# Nanobody variants against a VOC family protein

The target is a VOC family protein from Actinomycetes.

Target sequence: MILRHITIDAGNPYELAQFWSTVTGWPIADGDAPGDDEVLVVAPEPLPGLLFIAVPETKTVKNRVHIDWVPDRTRDEEVDHLLSLGATVHEDHRQPDGRGWVTLHDPEQNEFCIERSKSERDSA

Starting nanobody, numbered sequentially along the chain: QLQLVESGGGLVQAGGSMRLSCAASGSIILSNMGWHRQAPGKQRELVAAIILGETTYDDSVKGRFTISRDNTKNTVYLQMNSLKVEDTAVYYCARLRRKDYSASYWGQGTQVTVSS

The predicted pose of the binder on its target:
């Protein structure tokens, strides 16, 4: 059994794919274009790609699955970068001693978490 | 969107051979691609596909038809051998969705007519 894709329903697959392509540094697949009802962000092997599929439904309740990311830069730098890209803070779980994470919403209100970087964890 | 343009159709006698080409306006390396056909009065049906780099065929054409692609030319081919009158149809090139392999968009089609 192989985890091939994490599929994310979207109102605008290409625009949401651009956000996640910018955040991850992973490319949008060659041949995918604005207006396509399915857009792939290509992960490095062996990670699953992020597949964005057009749906008519809007999100009305929190997701029960969300993705946790370990950034290359510091957690706080990554959070600031994400806000500049149009993400919003949903729940801030940062502690005074530097532990914790931040839960954000992407531009289509999907929850995701930014954890401490590996460097920050190793320095603790 | 990728634009898809088919060519190579025409009239051929039963038992003959024909090669269809589908030129894409951009890269197809990460795309699933297929050939469908629509006979008069019938629904469009998948004939052959390249899905995740693997070829698949409808049972009615196995051993007679071969799908291939040239990624440097962004072109998909359908080699049709041992043609039968029942292969008469409009043949369409399609890009297939990654989720369910349904066609996301189509070429204009090329007519193949097999005479007895």
């Amino acid at each position: 059994m192989i985890l091939r894709h994490i599929t994310i329903d979207a109102g605008n697959p290409y625009e949401l794919a651009q956000f996640w392509s910018t955040v991850t540094g992973w490319p949008i697949a060659d041949g995918d274009a604005p207006g396509d009802d399915e857009v792939l962000v290509v992960a490095p092997e062996p990670l699953p790609g992020l597949l964005f599929i057009a749906v008519p439904e809007t999100k009305t309740v929190k997701n029960r699955v969300h993705i946790d990311w370990v950034p290359d830069r510091t957690r706080d730098e990554e959070v600031d970068h994400l806000l500049s890209l149009g993400a919003t803070v949903h729940e801030d779980h940062r502690q005074p001693d530097g532990r914790g994470w931040v839960t954000l919403h992407d531009p289509e209100q999907n929850e995701f978490c930014i954890e401490r970087s590996k460097s920050e964890r190793d320095s603790a | 969107q990728l634009q898809l343009v088919e060519s190579g159709g025409g009239l051929v006698q039963a038992g003959g051979s024909m090669r269809l080409s589908c030129a894409a306006s951009g890269s197809i390396i990460l795309s699933n691609m297929g050939w469908h056909r629509q006979a008069p009065g019938k629904q469009r049906e998948l004939v052959a596909a390249i899905i995740l780099g693997e070829t698949t065929y409808d049972d009615s054409v196995k051993g007679r038809f071969t799908i291939s692609r040239d990624n440097t030319k962004n072109t998909v081919y359908l080699q049709m051998n041992s043609l039968k009158v029942e292969d008469t149809a409009v043949y369409y090139c399609a890009r297939l969705r990654r989720k369910d392999y349904s066609a996301s968009y189509w070429g204009q089609g090329t007519q193949v007519t097999v005479s007895s």

All structures and effects described here are computed predictions, plausible but untested by experiment.

## Round 1

Q: True or false: I29S is predicted to cost the starting nanobody some of its binding.

A: False; predicted binding is retained. In CDR1, I29 has no lasting contact, whereas serine hydrogen-bonds to target D36 and the G31 backbone. The binder shifts, however, and its R95 trades a salt bridge with target D32 for one with D37. Gains and losses seem to cancel, and the starting design remains the baseline.

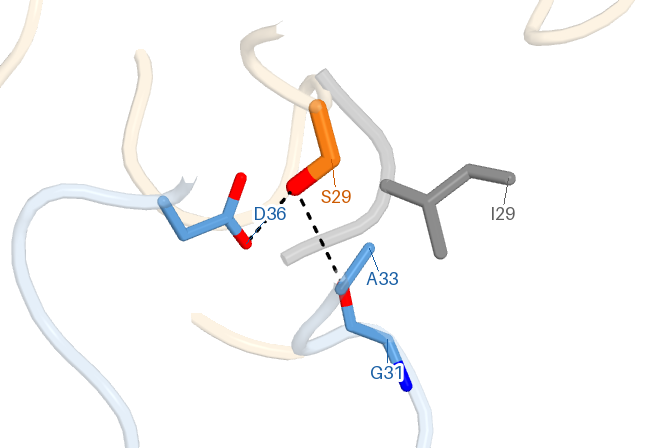
I29S, with the old binder overlaid on the new pose: old side chain gray, new one orange, and target G31, A33 and D36 blue. These views use one predicted model apiece and draw its polar contacts as dashes; some don't hold up in repeat predictions, and the text doesn't count them.

## Round 2

Q: What is R97K+R98L+Y101L likely to do to binding?

A: Likely diminish it greatly. In the baseline's CDR3, R97 forms a salt bridge with target D37, R98 pairs with target D32 and E38, and Y101 only grazes target R4. The variant cannot be placed reliably. Losing two arginines beside an acidic surface is a plausible cause, though no mutation is isolated.

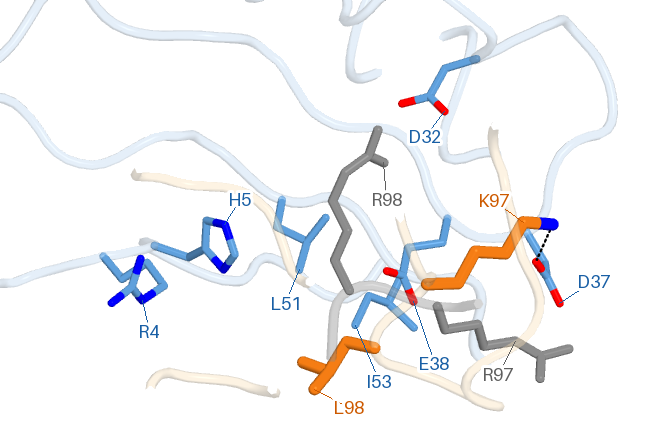
R98L and R97K near target D32, D37, E38 and L51.

## Round 3

Q: Does L52Y weaken or strengthen the predicted association with the target?

A: It strengthens it greatly in the model. In CDR2, L52 rests against target R4, while the larger tyrosine ring reaches both R4 and H5. Elsewhere, binder Y105 gains packing and a hydrogen bond with target D36, so part of the benefit may be indirect. L52Y joins the baseline.

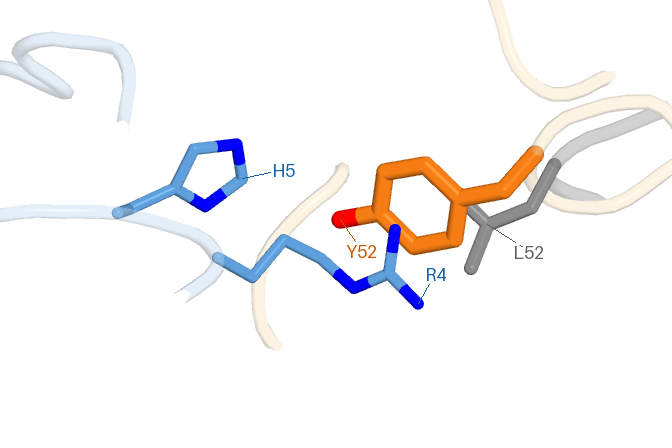
L52Y beside target R4 and H5.

## Round 4

Q: Is the nanobody expected to bind worse than the baseline after S27R+L30I+R97K?

A: Yes, it is expected to bind far worse. In the baseline, binder S27 lies against target D30, L30 against target A29, and R97 pairs with target D37. An arginine near D30 might look attractive, but the variant has no dependable pose, so the contacts cannot assign blame.

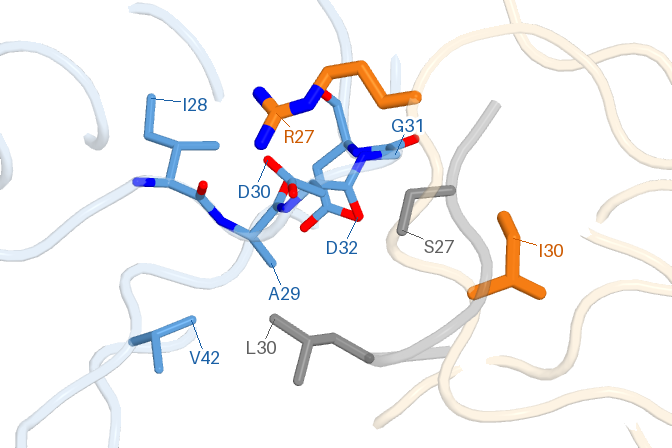
S27R and L30I, overlaid on the earlier pose, near target A29, D30 and V42.

## Round 5

Q: True or false: Y52L+R98Y+S102T would cost the binder some predicted binding.

A: True, much of the predicted binding is lost. Leucine at binder position 52 gives up target H5. Y98 still packs against target L40 and L51, but replaces the salt bridge to D32 with a hydrogen bond. Position 102 has no stable contact either way. Undoing L52Y probably contributes, given round 3.

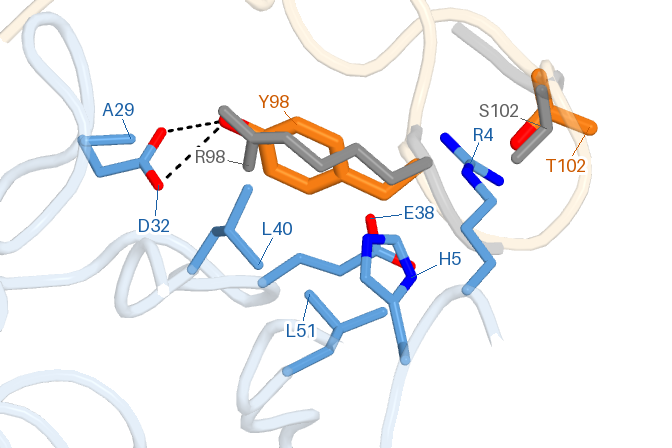
R98Y and S102T, with target R4, D32, E38, L40 and L51.

## Round 6

Q: What is I29S likely to do to binding now that the baseline carries Y52?

A: Likely diminish it. Serine again hydrogen-bonds to target G31 and D36, and again the pose moves. Binder I28 and S31 gain contacts, but S27 and L30 lose their packing, and R95 loses its bond to the target G31 backbone. The new hydrogen bonds apparently do not repay what the shift disrupts.

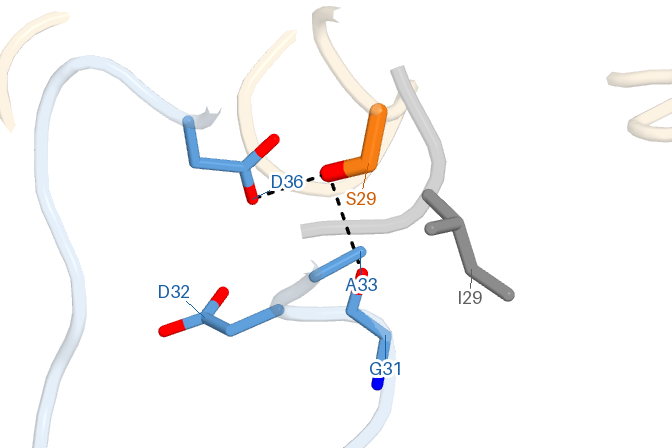
I29S near target G31, D32 and D36, with the old binder overlaid on the new pose.

## Round 7

Q: Does R95E weaken or strengthen the modelled association?

A: It weakens it sharply in the model. Binder R95 forms salt bridges with target D32 and D36 and a hydrogen bond to the G31 backbone. Glutamate would bring a negative charge to this acidic loop, and repulsion probably explains why no convincing pose emerges.

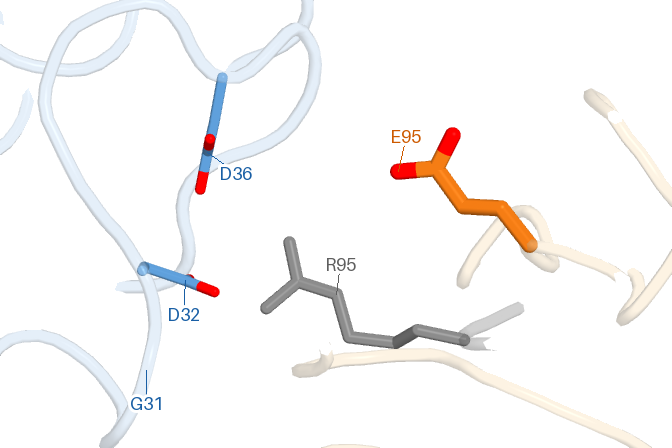
R95E beside target G31, D32 and D36.

## Round 8

Q: Is S27A+L30W+R97L predicted to be a worse binder than the baseline?

A: Yes, its predicted binding is far worse. Binder A27 still touches target D30, and W30 spreads across target A29, D30 and V42. L97 keeps the packing against target E38 but cannot form the salt bridge to D37. That loss may outweigh the added surface, although any of the mutations could contribute.

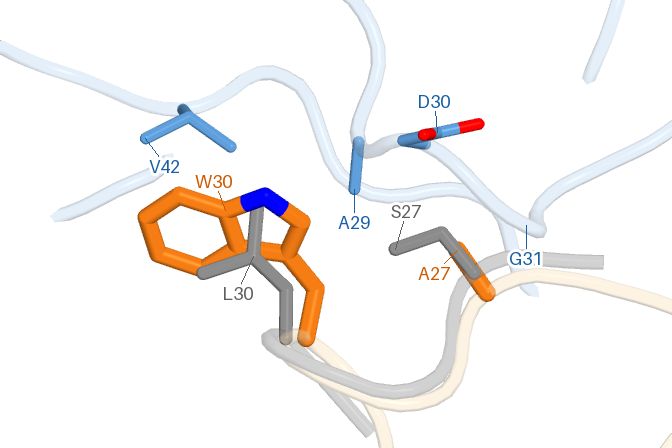
L30W and S27A near target A29, D30 and V42.

## Round 9

Q: True or false: S27N+R95H+R98K is expected to cost the binder some of its binding.

A: True, a large loss is expected. In the baseline, S27 touches target D30, while R95 and R98 both pair with target D32. Histidine is shorter than arginine and mostly neutral, and lysine lacks arginine's flat, branched tip. Either could loosen the hold on the acidic loop, but the variant's placement is too uncertain to tell.

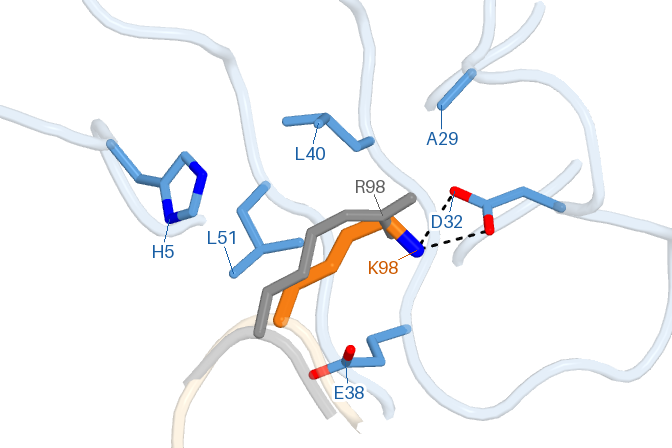
R98K among target H5, D32, E38, L40 and L51.

## Round 10

Q: What is S27K likely to do to binding?

A: Likely diminish it. Like serine, lysine lies against target D30, and it forms no salt bridge despite the opposite charges. The contacts do not explain the decline; the position may simply prefer a small side chain.

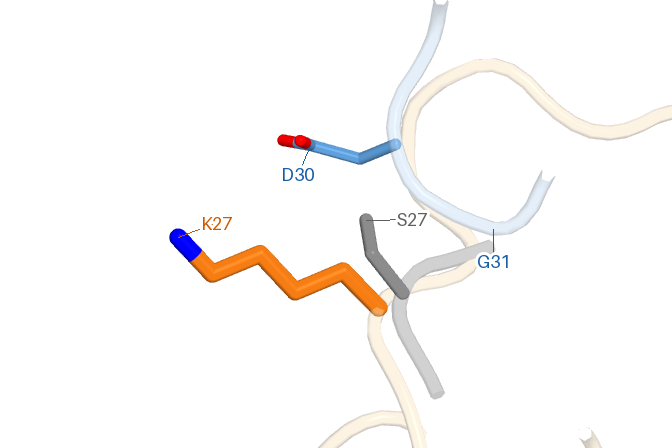
S27K beside target D30 and G31.

## Round 11

Q: Does R95Y+R97H+Y105K weaken or strengthen the computed association?

A: The computed association is much weaker. Baseline R95 and R97 supply salt bridges to target D32, D36 and D37, and Y105 hydrogen-bonds to D36. The variant finds no reliable pose, suggesting that a lysine at 105 cannot make up for the missing arginines.

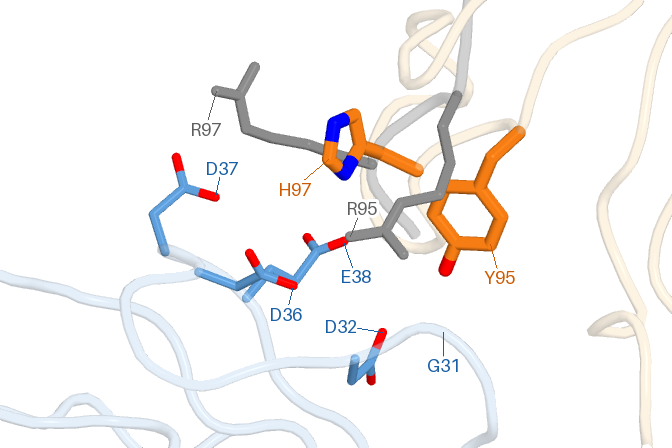
R95Y and R97H near target D32, D36, D37 and E38.

## Round 12

Q: Is the nanobody predicted to bind worse than the baseline after L30T+Y52N+R98W?

A: No, it is predicted to bind better. Where binder L30 touches target A29, T30 packs against target D30 and hydrogen-bonds to its backbone. N52 loses the tyrosine's contacts with target R4 and H5.

W98 exchanges the salt bridge to target D32 for a hydrogen bond, packs against A29, D32, L40 and L51, and makes backbone hydrogen bonds with R4 and E38. A broad ring with a polar NH plausibly suits this mixed patch. Elsewhere, binder S27 now hydrogen-bonds to target D30, while R95 loses its salt bridge to D32. All three mutations enter the baseline together.

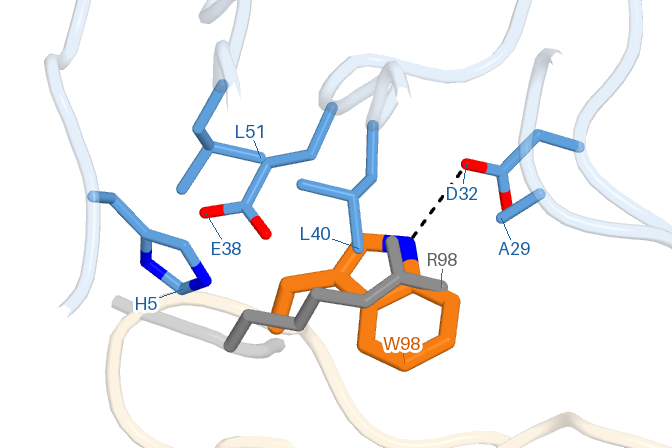
R98W among target A29, D32, E38, L40 and L51.

## Round 13

Q: True or false: W98Y would cost the binder some modelled binding.

A: False; modelled binding is retained. Tyrosine loses the contact with target A29 but keeps the backbone bonds, the hydrogen bond to D32 and the packing against L40 and L51. Either polar aromatic seems to serve, which hints that Y98 is not the main problem in round 5. The baseline keeps W98.

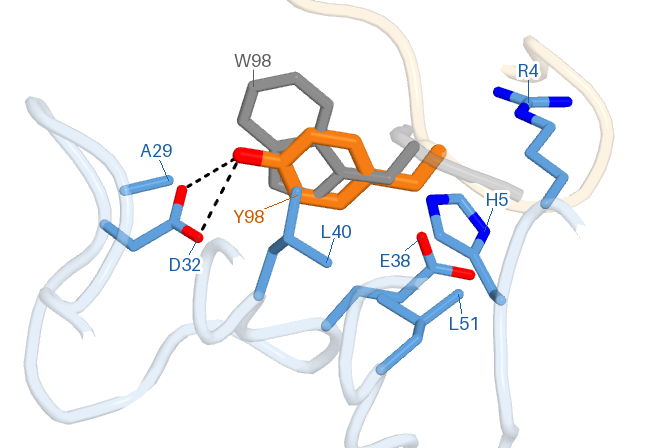
W98Y among target R4, A29, D32, L40 and L51.

## Round 14

Q: What is R97K alone likely to do to binding?

A: Likely diminish it. Lysine preserves both the salt bridge with target D37 and the packing against E38, so the contacts offer no clear reason. Arginine's broader charged group may fit the acid better.

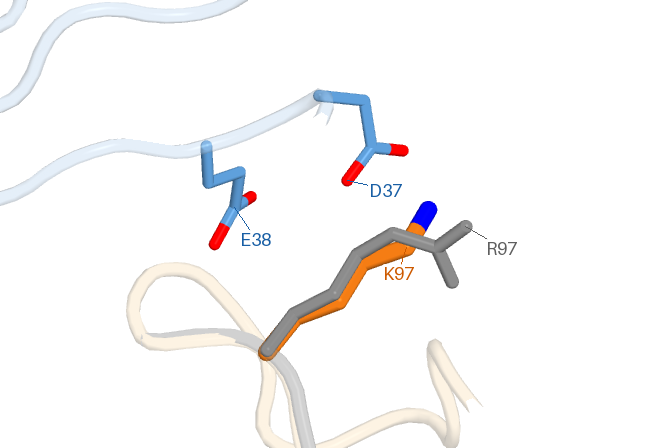
R97K beside target D37 and E38.

## Round 15

Q: Does S27L weaken or strengthen the predicted association?

A: It is predicted to weaken it greatly. Serine hydrogen-bonds to target D30, whereas leucine has no hydroxyl and finds no lasting contact. Binder S31 picks up a bond to the D30 backbone, but W98 loses its packing against target D32. A bulky, nonpolar side chain appears ill suited to this acidic spot.

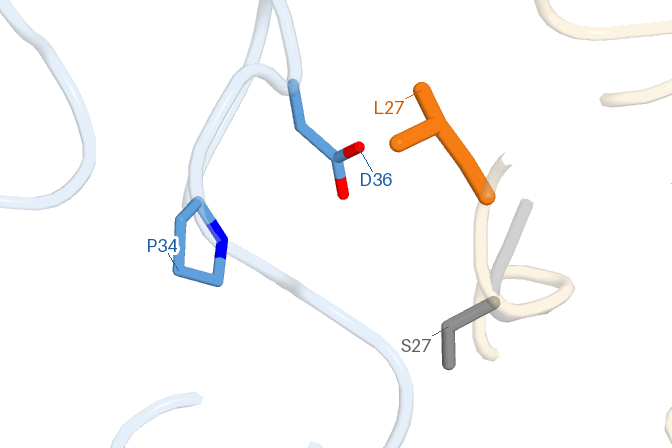
S27L with target P34 and D36, the old binder overlaid on the new pose.

## Round 16

Q: Is the nanobody expected to be a worse binder than the baseline after W98N?

A: Yes, it is expected to bind far worse. Asparagine can form hydrogen bonds, but is probably too small and polar to cover target A29, L40 and L51 as tryptophan does. The variant settles into no trustworthy pose.

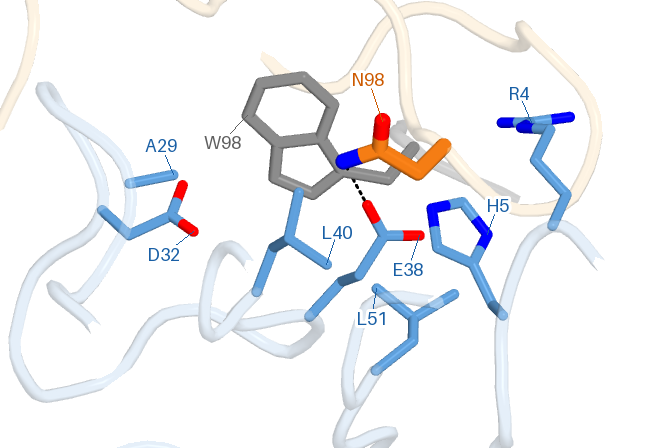
W98N among target A29, D32, E38, L40 and L51.

## Round 17

Q: True or false: K99L is predicted to cost the binder some of its binding.

A: False; predicted binding holds about level. Leucine loses the hydrogen bond to target T7 and the backbone bond to R4, but keeps the backbone bond to E38 and the packing against L51 and I53. Lysine's hydrocarbon stem may matter more here than its charge. K99 stays in the baseline.

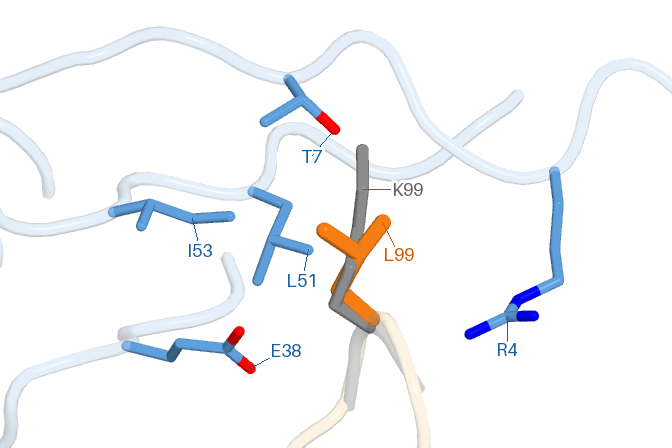
K99L near target R4, T7, E38, L51 and I53.

## Round 18

Q: What is W98R likely to do to binding?

A: Likely diminish it. Arginine forms salt bridges with target D32 and E38, but gives up packing against A29 and L51 and the backbone bond to R4. Binder R95 regains its salt bridge to target D32, while R97 loses its packing against E38. This reversal isolates one mutation from round 12 and suggests that aromatic packing is worth more here than charge.

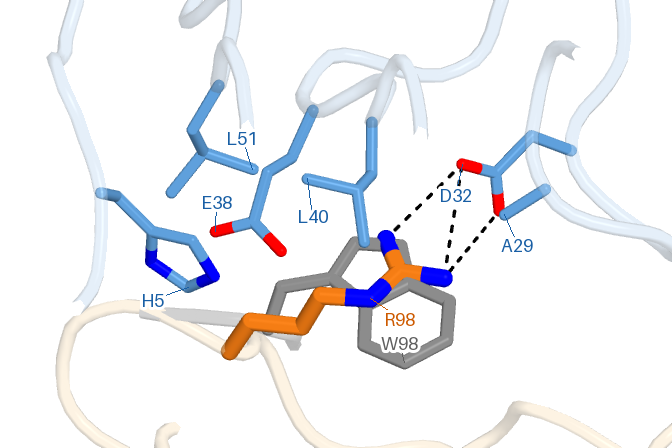
W98R among target A29, D32, E38, L40 and L51.

## Round 19

Q: Does R97F+Y101R+Y105S weaken or strengthen the modelled association?

A: The modelled association is far weaker. In the baseline, R97 pairs with target D37, while Y101 and Y105 pack against and hydrogen-bond to target R4 and D36, respectively. The variant cannot be positioned with confidence. Removing the charge at 97, placing a positive charge near target R4 and shrinking residue 105 could each contribute.

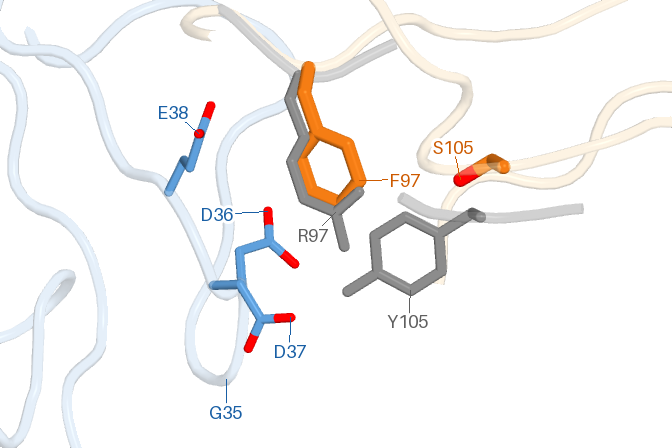
R97F and Y105S near target G35, D36, D37 and E38.

## The final design

The best design is the round 12 baseline, which differs from the start by L30T+L52N+R98W. It is predicted to bind far better than the start, with moderate confidence in the modelled interface.

Final sequence: QLQLVESGGGLVQAGGSMRLSCAASGSIITSNMGWHRQAPGKQRELVAAIINGETTYDDSVKGRFTISRDNTKNTVYLQMNSLKVEDTAVYYCARLRWKDYSASYWGQGTQVTVSS

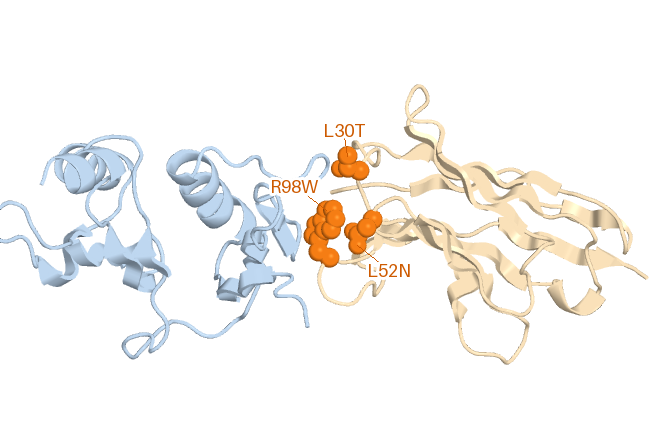
The final complex, with the target pale blue, the binder pale orange and side chains that differ from the start as orange spheres.

## What this target wants from a binder

The predictions favor a CDR3 that meets the target's acidic loop with arginines: R95 toward target G31 and D36, and R97 toward D37, where even lysine does worse. At binder position 98 they favor tryptophan or tyrosine, which can cover target L40 and L51 while hydrogen-bonding to D32. Position 99 accepts lysine or leucine against target L51 and I53. Binder Y101 and Y105 engage target R4 and D36, though neither is tested alone.

In CDR1, small hydroxyl-bearing residues appear to suit target D30, with firmer evidence for S27 than for T30. In CDR2, tyrosine at 52 is strongly favored over leucine in the starting design, yet the final design manages without a contact there.

The predictions argue against an acid at 95, replacing R97, a small polar residue at 98, and lysine or leucine at 27. They also give no reward for serine at 29, whose added hydrogen bonds come with a shifted pose and lost contacts elsewhere.